Student: The target is a cold-shock DNA-binding domain protein from Alphaproteobacteria: MKLETNRMSQGTVKWFNTQKGYGFIDPDDSGNDVFVHITAVQNSGLNGLNEGQKVTYELEEQRNGKMAAVNLEVVE

The starting antibody Fv, numbered sequentially along each chain, is: VH: EVQLVESGGGLVQPGGSLRLSCAASGFTFNWHDMNWVRQAPGKGLEWVSWINFVDGLAYYADSVKGRFTISRDNAKNSLSLQMNSLRDEDTAVYYCAREVYGERYETIDVWGQGTTVTVSS VL: DIQMTQSPSSVSASVGDRVTITCRASQGISNGLAWYQQKPGKAPKFLIYAASSLQSGVPSRFSGSGSGTDFTLTISSLQPEDFATYYCLQDKNFPLTFGGGTKVEIK

Modelled complex:
């Protein structure tokens, strides 16, 4: 299956709870909050996210049909 | 029309087992973390267990660790609590409780009416 | 574990009185605190989240304040339907912990 180039998105971490294992990003484009799982954060080389951090990310459809942020980078 | 309906309570002897169920309706169950909270007769509220909606990660109160198992079936909109090795101090009303999805602060916002578990000889 | 110390354990008050209930956390929990009302034989009812945010449909006589370790629920003018037991819950860290409850009795 040939993949198209994903558009990078940017947003601000709304909250992230390491004990619960997930959080949400407030996207810059005024869309709905974007779900982020701790596994995606760890796969991005990060230990966690903090409220107010600016991040770039890609949207990926999960096996359950939900969209999640992946390939995160903190940009301030 | 958000509803949580617990079932499976009853009388059981110490060392016995029960399985509680909670049927959810009126909301998208698959987007909410869920809790069990209990209340012994004449006592306050005690958190028992939590399970997330994503991958089934769960936490337990120390008083029930190793004896109780929380689980969920998102296809059936149901939450369960398997209770093994029951003790007198497990006697309580058990509430199924939903957490708010997508809020800045996740907290319990909807409660069922509870199911009674009595552990007695 | 974070212990929640709730006080007083009970209060008798008249209709129209101002009632203040406090919860103290053994560690800082920022604003990770909720308040619930429970009437005898009923499930708890959600009142306040994030220490001070009122849930939709809750009367404006209820208010919450505080941050860190010290939190307060205030009923500005007690009504007959406010006879109940009130609980705080810290929901920042596992295990989640409730305060011991405050029974509000109307004289």
């Amino acid at each position: 299956m040939k993949l198209e180039t994903n558009r990078m998105s940017q947003g601000t971490v709304k909250w992230f709870n390491t004990q619960k294992g997930y959080g949400f990003i407030d996207p810059d484009d005024s869309g709905n909050d974007v779900f982020v799982h701790i596994t995606a954060v760890q796969n991005s080389g990060l230990n966690g996210l903090n409220e107010g951090q600016k991040v770039t990310y890609e949207l990926e459809e999960q096996r359950n049909g939900k969209m999640a942020a992946v390939n995160l980078e903190v940009v301030e | 029309e958000v509803q949580l309906v617990e079932s499976g309570g009853g009388l059981v002897q110490p060392g016995g087992s029960l399985r509680l169920s909670c049927a959810a309706s009126g909301f998208t169950f698959n987007w909410h973390d869920m809790n069990w909270v209990r209340q012994a007769p004449g006592k306050g509220l005690e958190w028992v267990s939590w399970i997330n909606f994503v991958d089934g990660l769960a936490y337990y109160a120390d008083s029930v660790k190793g004896r109780f198992t929380i689980s969920r079936d998102n296809a059936k909109n149901s939450l369960s609590l398997q209770m093994n090795s029951l003790r007198d101090e497990d006697t309580a009303v058990y509430y199924c409780a939903r957490e708010v999805y997508g809020e800045r602060y996740e907290t319990i916002d909807v409660w069922g009416q509870g199911t009674t578990v009595t552990v007695s000889s | 574990d974070i212990q929640m110390t709730q006080s007083p354990s009970s209060v008798s008050a008249s209709v129209g009185d101002r009632v203040t209930i406090t919860c103290r956390a053994s560690q800082g929990i920022s604003n990770g605190l909720a308040w619930y009302q429970q009437k005898p034989g009923k499930a708890p009812k959600f009142l306040i989240y994030a220490a001070s945010s009122l849930q939709s449909g809750v009367p404006s006589r209820f208010s919450g304040s505080g941050s860190g370790t010290d939190f307060t629920l205030t009923i500005s003018s007690l009504q007959p339907e406010d006879f109940a037991t009130y609980y705080c819950l810290q929901d920042k860290n596992f295990p989640l912990t409730f305060g011991g409850g405050t029974k509000v009795e109307i004289k």

All structures and binding changes here are computed predictions, not measurements.

VH E99 forms a salt bridge with target K20. How would VH E99→T change predicted engagement?

Tutor: It weakens predicted engagement, and no reliable pose emerges. Threonine is short and neutral, so it probably leaves the lysine short of a charge partner.

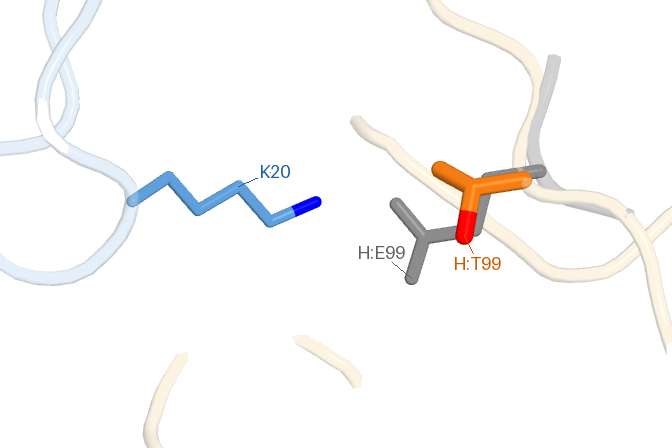
VH E99→T is overlaid on the template's pose near target K20, with the old side chain gray, the new orange and the target blue. The close-ups each come from a single predicted structure, whose polar contacts are dashed; some don't hold up in repeat predictions, and the text doesn't count them.

Student: VH F53 packs against target Y22 and F35, and VH R104 forms a salt bridge with target E51. Is VH F53→A + R104→K predicted to be stronger, weaker or unchanged?

Tutor: Weaker, with an uncertain pose. Losing the aromatic packing is a plausible cause, though this variant alone cannot separate the changes.

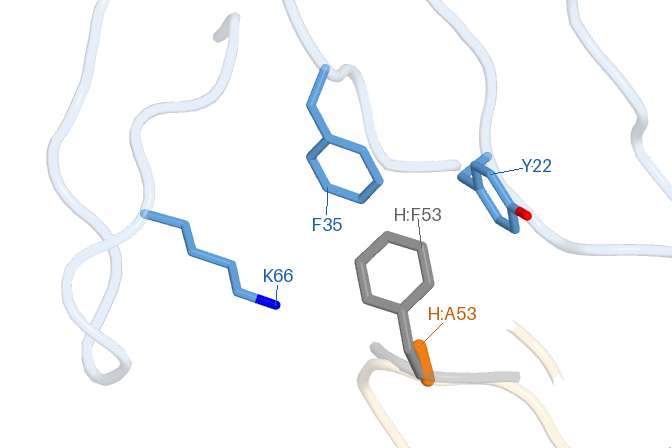
VH F53→A is overlaid on the template's pose near target Y22, F35 and K66.

Student: VH W50 rests against target K20, while VH L57 grazes target Q19 and K20. Tighter or looser predicted binding after VH W50→E + L57→W?

Tutor: Looser, with no dependable contacts to read. The lysine may miss the ring it lies against, or the new tryptophan may crowd that target loop.

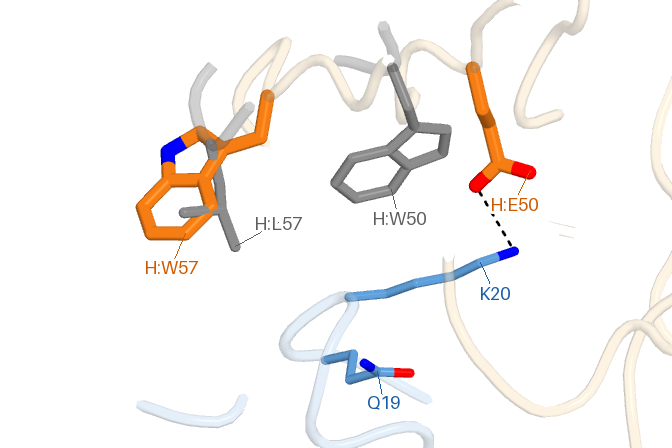
VH W50→E + L57→W is shown with target Q19 and K20.

Student: VH G102 only brushes target K14 and W15. Would you classify VH G102→A as affinity-enhancing, affinity-reducing or neutral?

Tutor: Neutral in the prediction, so the template stays. Alanine finds no steady contact. Elsewhere, VH W31 gains packing on target N64 and VH Y101 a hydrogen bond to target W15, without evident benefit.

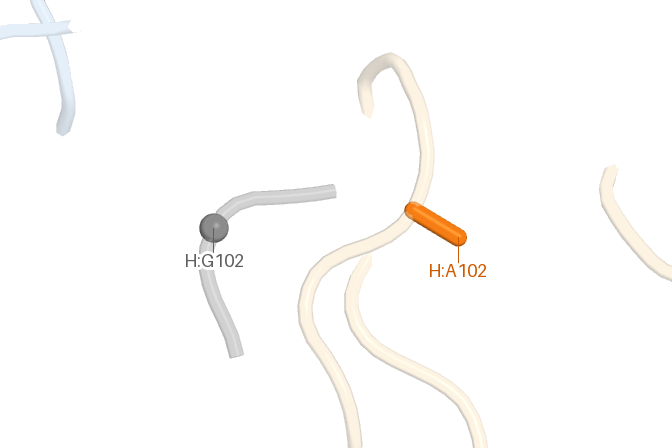
VH G102→A is shown with the template overlaid on the variant's pose.

Student: VH R104 both packs against target E51 and pairs with its charge. What would VH R104→Y do to engagement?

Tutor: It is predicted to weaken it, leaving the pose unresolved. Tyrosine offers bulk but no positive charge, which the glutamate probably favors.

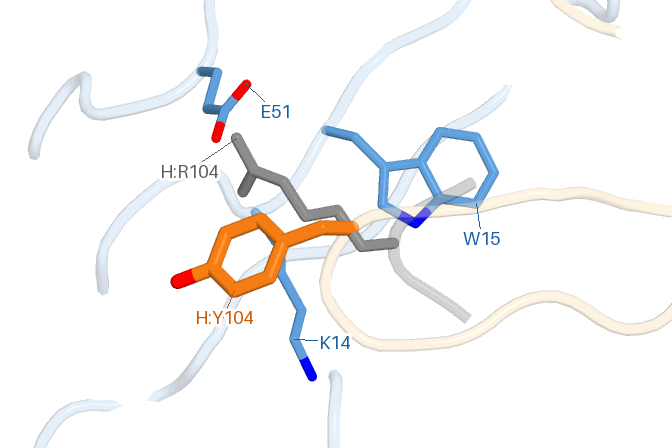
VH R104→Y is shown with target K14, W15 and E51.

Student: VH D33 lies against target Y22 and hydrogen-bonds to it. Which bin for VH D33→W: stronger binder, weaker binder or no change?

Tutor: A weaker predicted binder, without a trustworthy pose. A large indole likely fits poorly where a small carboxylate accepts a hydrogen bond.

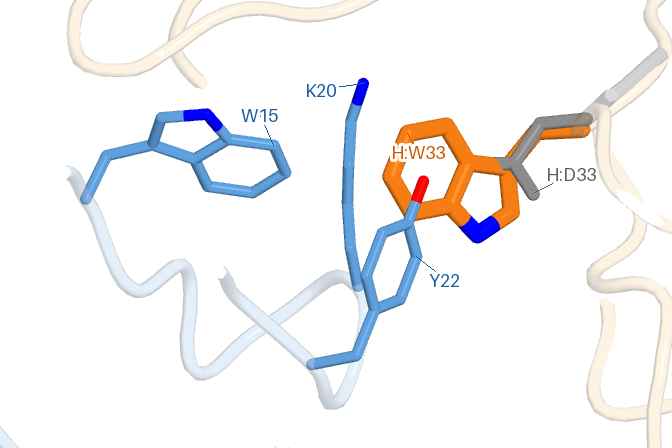
VH D33→W is overlaid on the template's pose near target W15, K20 and Y22.

Student: Back to the arginine paired with target E51. Tighter or looser after VH R104→K alone?

Tutor: Neither, really, in the model, so arginine stays. Lysine keeps the salt bridge, although VL N93 loses its hydrogen bond to target Q19. Charge seems to be what matters here, which points to VH F53→A as the likely culprit in the earlier pair.

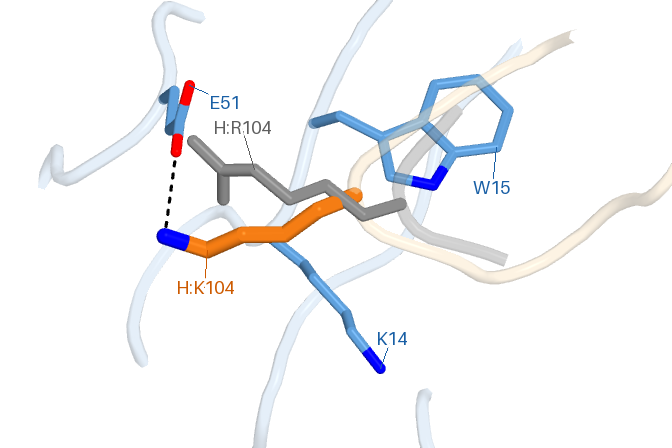
VH R104→K is shown with target K14, W15 and E51.

Student: VH F53 contacts target Y22 and F35, and VH G102 skims target K14 and W15. VL F94 packs against target Q19 and K20, with a backbone hydrogen bond to the former. How do you classify VH F53→M + VH G102→L + VL F94→T?

Tutor: Neutral for predicted affinity, and not carried forward. The pose differs, however: VH M53 meets target G21, Y22 and H37, VH L102 has no stable partner, and VL T94 packs against target R63 and hydrogen-bonds to target N64. That says little about how these changes suit the original pose.

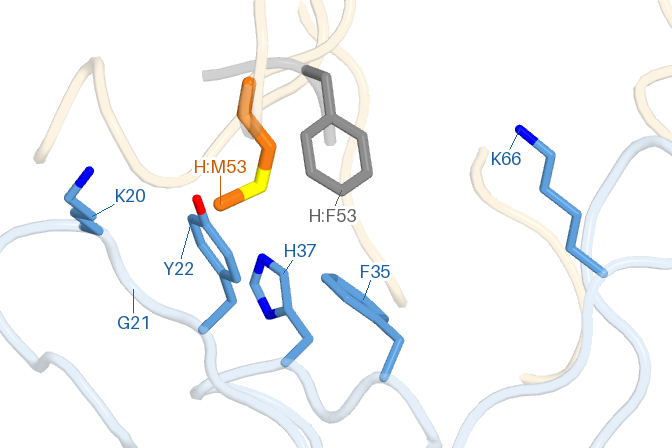
VH F53→M is shown with target G21, Y22, F35 and H37.

Student: In CDR-H3, VH Y101 packs against target F24, and VH E103 just reaches target W15. How would VH Y101→V + E103→T affect engagement?

Tutor: It strengthens predicted engagement and becomes the template. VH V101 makes no steady contact, but the backbones of VH T103 and Y105 now hydrogen-bond to target K20. VH R104 adds packing on target W15 and a backbone hydrogen bond to target N17. Packing is lost between VH E106 and target W15, and between VL F94 and target K20. The loop may be settling into better backbone contact, though neither change can be credited alone.

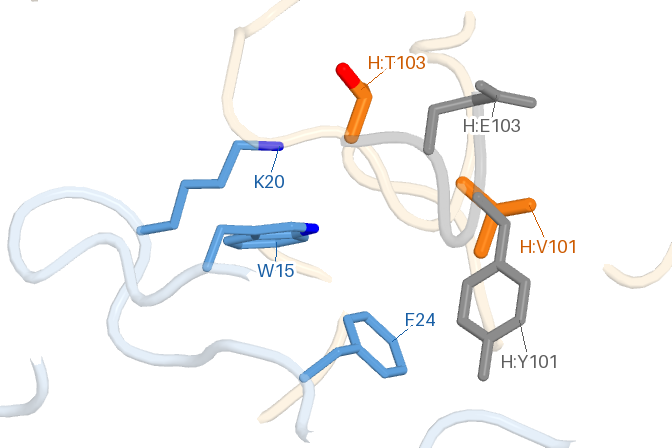
VH Y101→V + E103→T is shown with target W15, K20 and F24.

Student: VH D55 hydrogen-bonds to target H37, while VH Y59 lies against target Q19 and bonds to its backbone. Is VH D55→L + Y59→N stronger, weaker or unchanged?

Tutor: A far weaker predicted binder. VH L55 packs against target H37 and I38, VH N59 has no lasting contact, and VH T103 loses its backbone bond to target K20. Greasy contact apparently cannot make up for the lost hydrogen bonds and tyrosine ring.

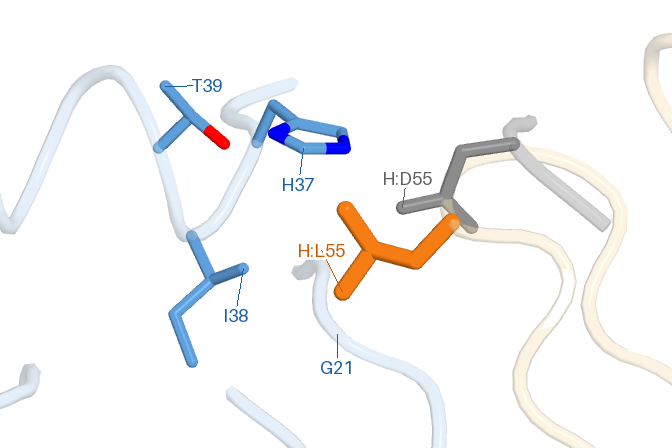
VH D55→L is shown with target G21, H37, I38 and T39.

Student: VH N52 hydrogen-bonds to the backbone of target K20, and VH T103 uses its own backbone to bond to that lysine. VH V54 sits against target Y22, F35 and H37. Tighter or looser after VH N52→Y + V54→W + T103→S?

Tutor: Much looser by prediction, with no convincing pose. The big rings may overcrowd CDR-H2, but the serine's share is unknown.

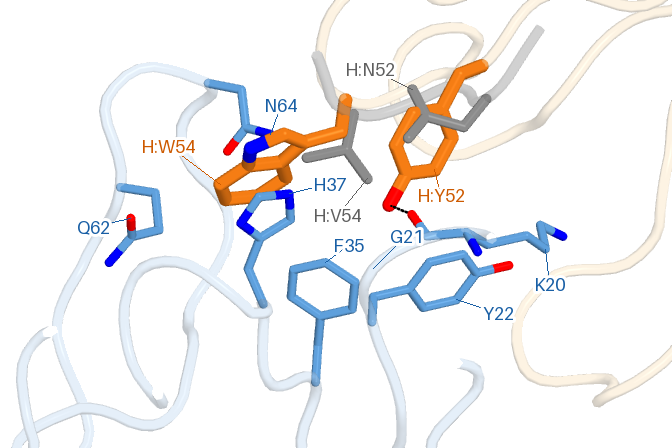
VH N52→Y + V54→W is shown with target residues including K20, Y22, F35 and H37.

Student: VH D55, Y59 and T103 hydrogen-bond to target H37, Q19 and K20, respectively. Does VH D55→T + Y59→H + T103→M enhance affinity, reduce it or leave it alone?

Tutor: It sharply reduces predicted affinity, and the pose is uncertain. Changing VH D55 and Y59 together again goes badly, suggesting that at least one matters, though methionine could contribute.

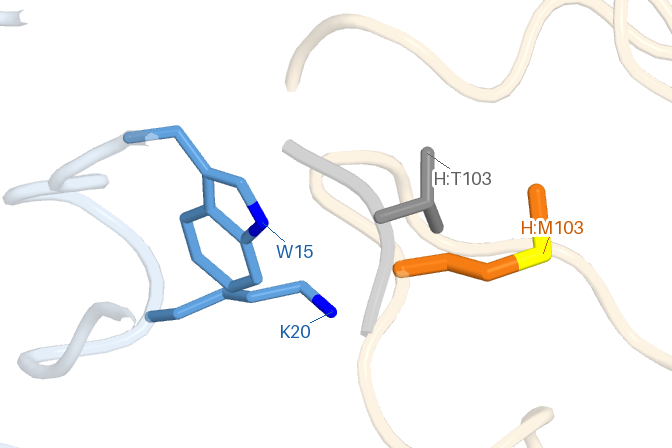
VH T103→M is shown with target W15 and K20.

Student: In this template, VH E106 packs against target K20. How would VH E106→Y change engagement?

Tutor: It strengthens modelled engagement and joins the template. Tyrosine keeps that packing and hydrogen-bonds to target N17 and Q19, while VH R104 gains a bond to the backbone of target K14. The ring probably supports the lysine's hydrocarbon stem while the hydroxyl reaches polar neighbours.

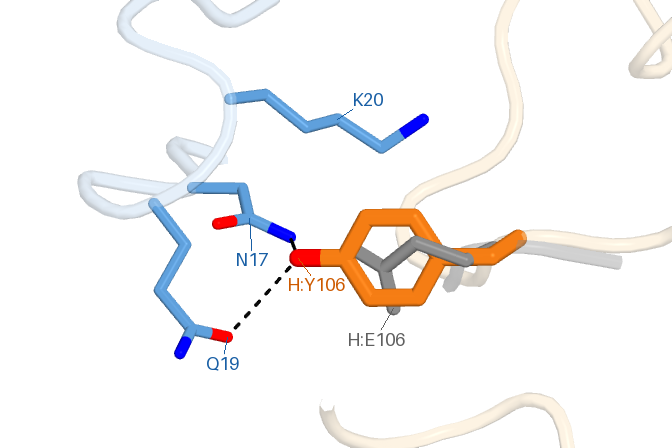
VH E106→Y is shown with target N17, Q19 and K20.

Student: The backbone of VH N30 hydrogen-bonds to target K66, VH V100 has no steady target contact, and VL F94 rests on target Q19. Sort VH N30→D + VH V100→I + VL F94→L: stronger, weaker or no change?

Tutor: Stronger in the prediction, and all three carry forward. VH D30 keeps the backbone bond and adds a salt bridge to target K66, while VH I100 still lacks a partner. VL L94 packs against target Q19 and bonds to it through its own backbone. VH W31 gains packing on target F24, and VH R104 loses its bond to target K14. The new charge pair is an appealing explanation, but it is not isolated.

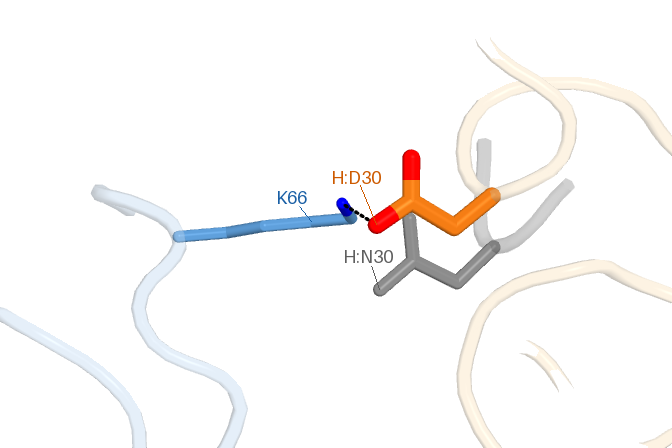
VH N30→D is shown with target K66.

Student: VH D55 bonds to target H37. VH R104 has its salt bridge to target E51, packing on target W15 and backbone bond to target N17. Tighter or looser after VH D55→S + R104→N?

Tutor: Far looser, the model predicts, with no settled pose. Losing the positive charge fits the earlier tyrosine result at VH 104, and serine may also fall short of the histidine.

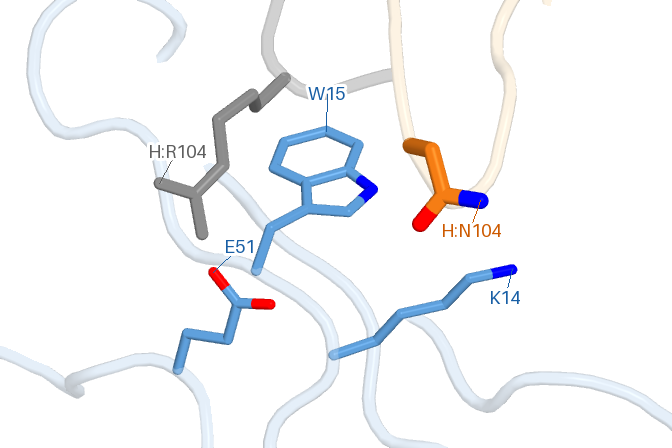
VH R104→N is overlaid on the template's pose near target K14, W15 and E51.

Student: Given those same arginine contacts, how would you classify VH R104→K on this template?

Tutor: Neutral again for predicted affinity, so arginine remains. Lysine preserves the packing on target W15, the backbone bond to target N17 and the salt bridge to target E51. Either long, positive side chain seems to serve.

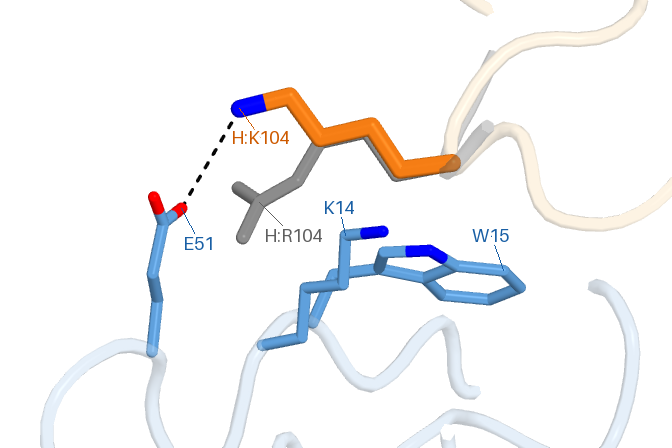
VH R104→K is shown beside target K14, W15 and E51.

Student: VH D55 hydrogen-bonds to target H37, and VL N93 now only grazes target Q19. What would VH D55→E + VL N93→S do to engagement?

Tutor: It leaves predicted engagement about the same, and the template stands. VH E55 only brushes the histidine, as VL S93 does the glutamine. The hydrogen bond therefore looks dispensable, at least when the side chain stays acidic.

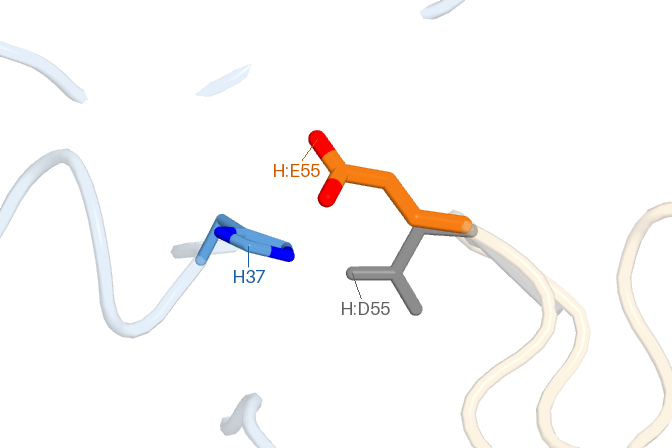
VH D55→E is shown with target H37.

Student: VH F53 packs against target Y22, F35 and K66, and VH D55 bonds to target H37. VH Y106 lies on target K20 and bonds to target N17 and Q19. Is VH F53→V + D55→Y + Y106→D stronger, weaker or unchanged?

Tutor: A much weaker predicted binder, with no reliable placement. Removing two well-placed rings and swapping an acid for a bulky residue could each hurt.

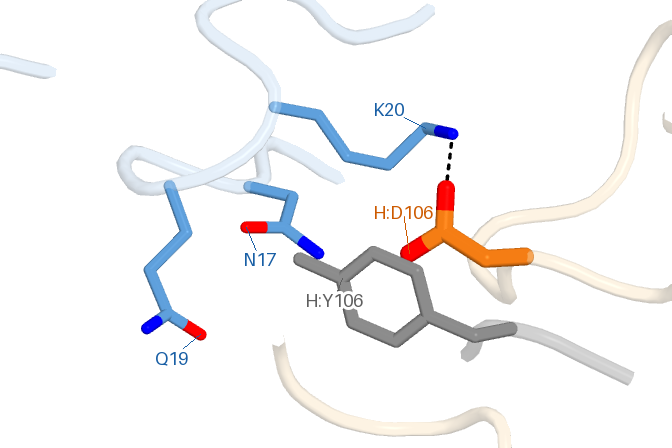
VH Y106→D is shown with target N17, Q19 and K20.

Student: Which design is best overall?

Tutor: The one carrying VH N30→D + V100→I + Y101→V + E103→T + E106→Y and VL F94→L. It has a confidently modelled interface and is predicted to bind far better than the start: VH: EVQLVESGGGLVQPGGSLRLSCAASGFTFDWHDMNWVRQAPGKGLEWVSWINFVDGLAYYADSVKGRFTISRDNAKNSLSLQMNSLRDEDTAVYYCAREIVGTRYYTIDVWGQGTTVTVSS VL: DIQMTQSPSSVSASVGDRVTITCRASQGISNGLAWYQQKPGKAPKFLIYAASSLQSGVPSRFSGSGSGTDFTLTISSLQPEDFATYYCLQDKNLPLTFGGGTKVEIK

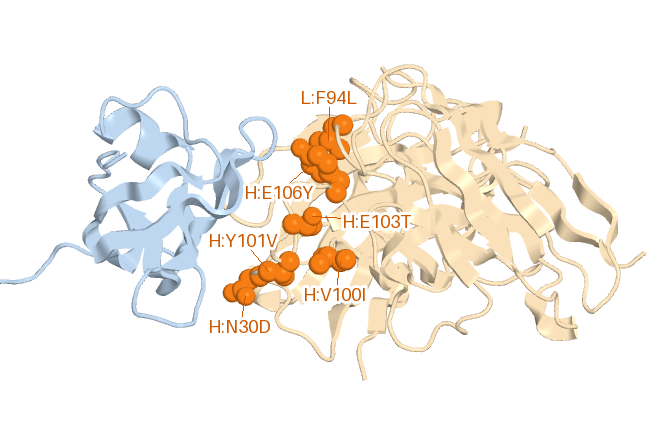
The whole final complex shows the target in pale blue, the binder in pale orange and the changed side chains as orange spheres.

Student: What does this target want from a binder?

Tutor: The predictions favor surrounding target K20 with acids at VH 33 and 99, aromatic rings at VH 50 and 106, and hydrogen bonds from VH N52 and the CDR-H3 backbone. Tyrosine at VH 106, the only gain traced to a single change, also reaches target N17 and Q19, with VH Y59 and VL L94 holding that glutamine too.

On the target's aromatic face of Y22, F24 and F35, they favor hydrophobic packing from VH W31, F53 and V54. Around it, they favor arginine or lysine at VH 104 for target E51 and, less certainly, acids at VH 30 for target K66 and VH 55 near target H37.

They argue against removing the charge at VH 99 or 104, or putting tryptophan at VH 33. On the evidence of combined changes, they also discourage shrinking VH F53, crowding VH 52 and 54 with large rings, and replacing VH D55 and Y59 together.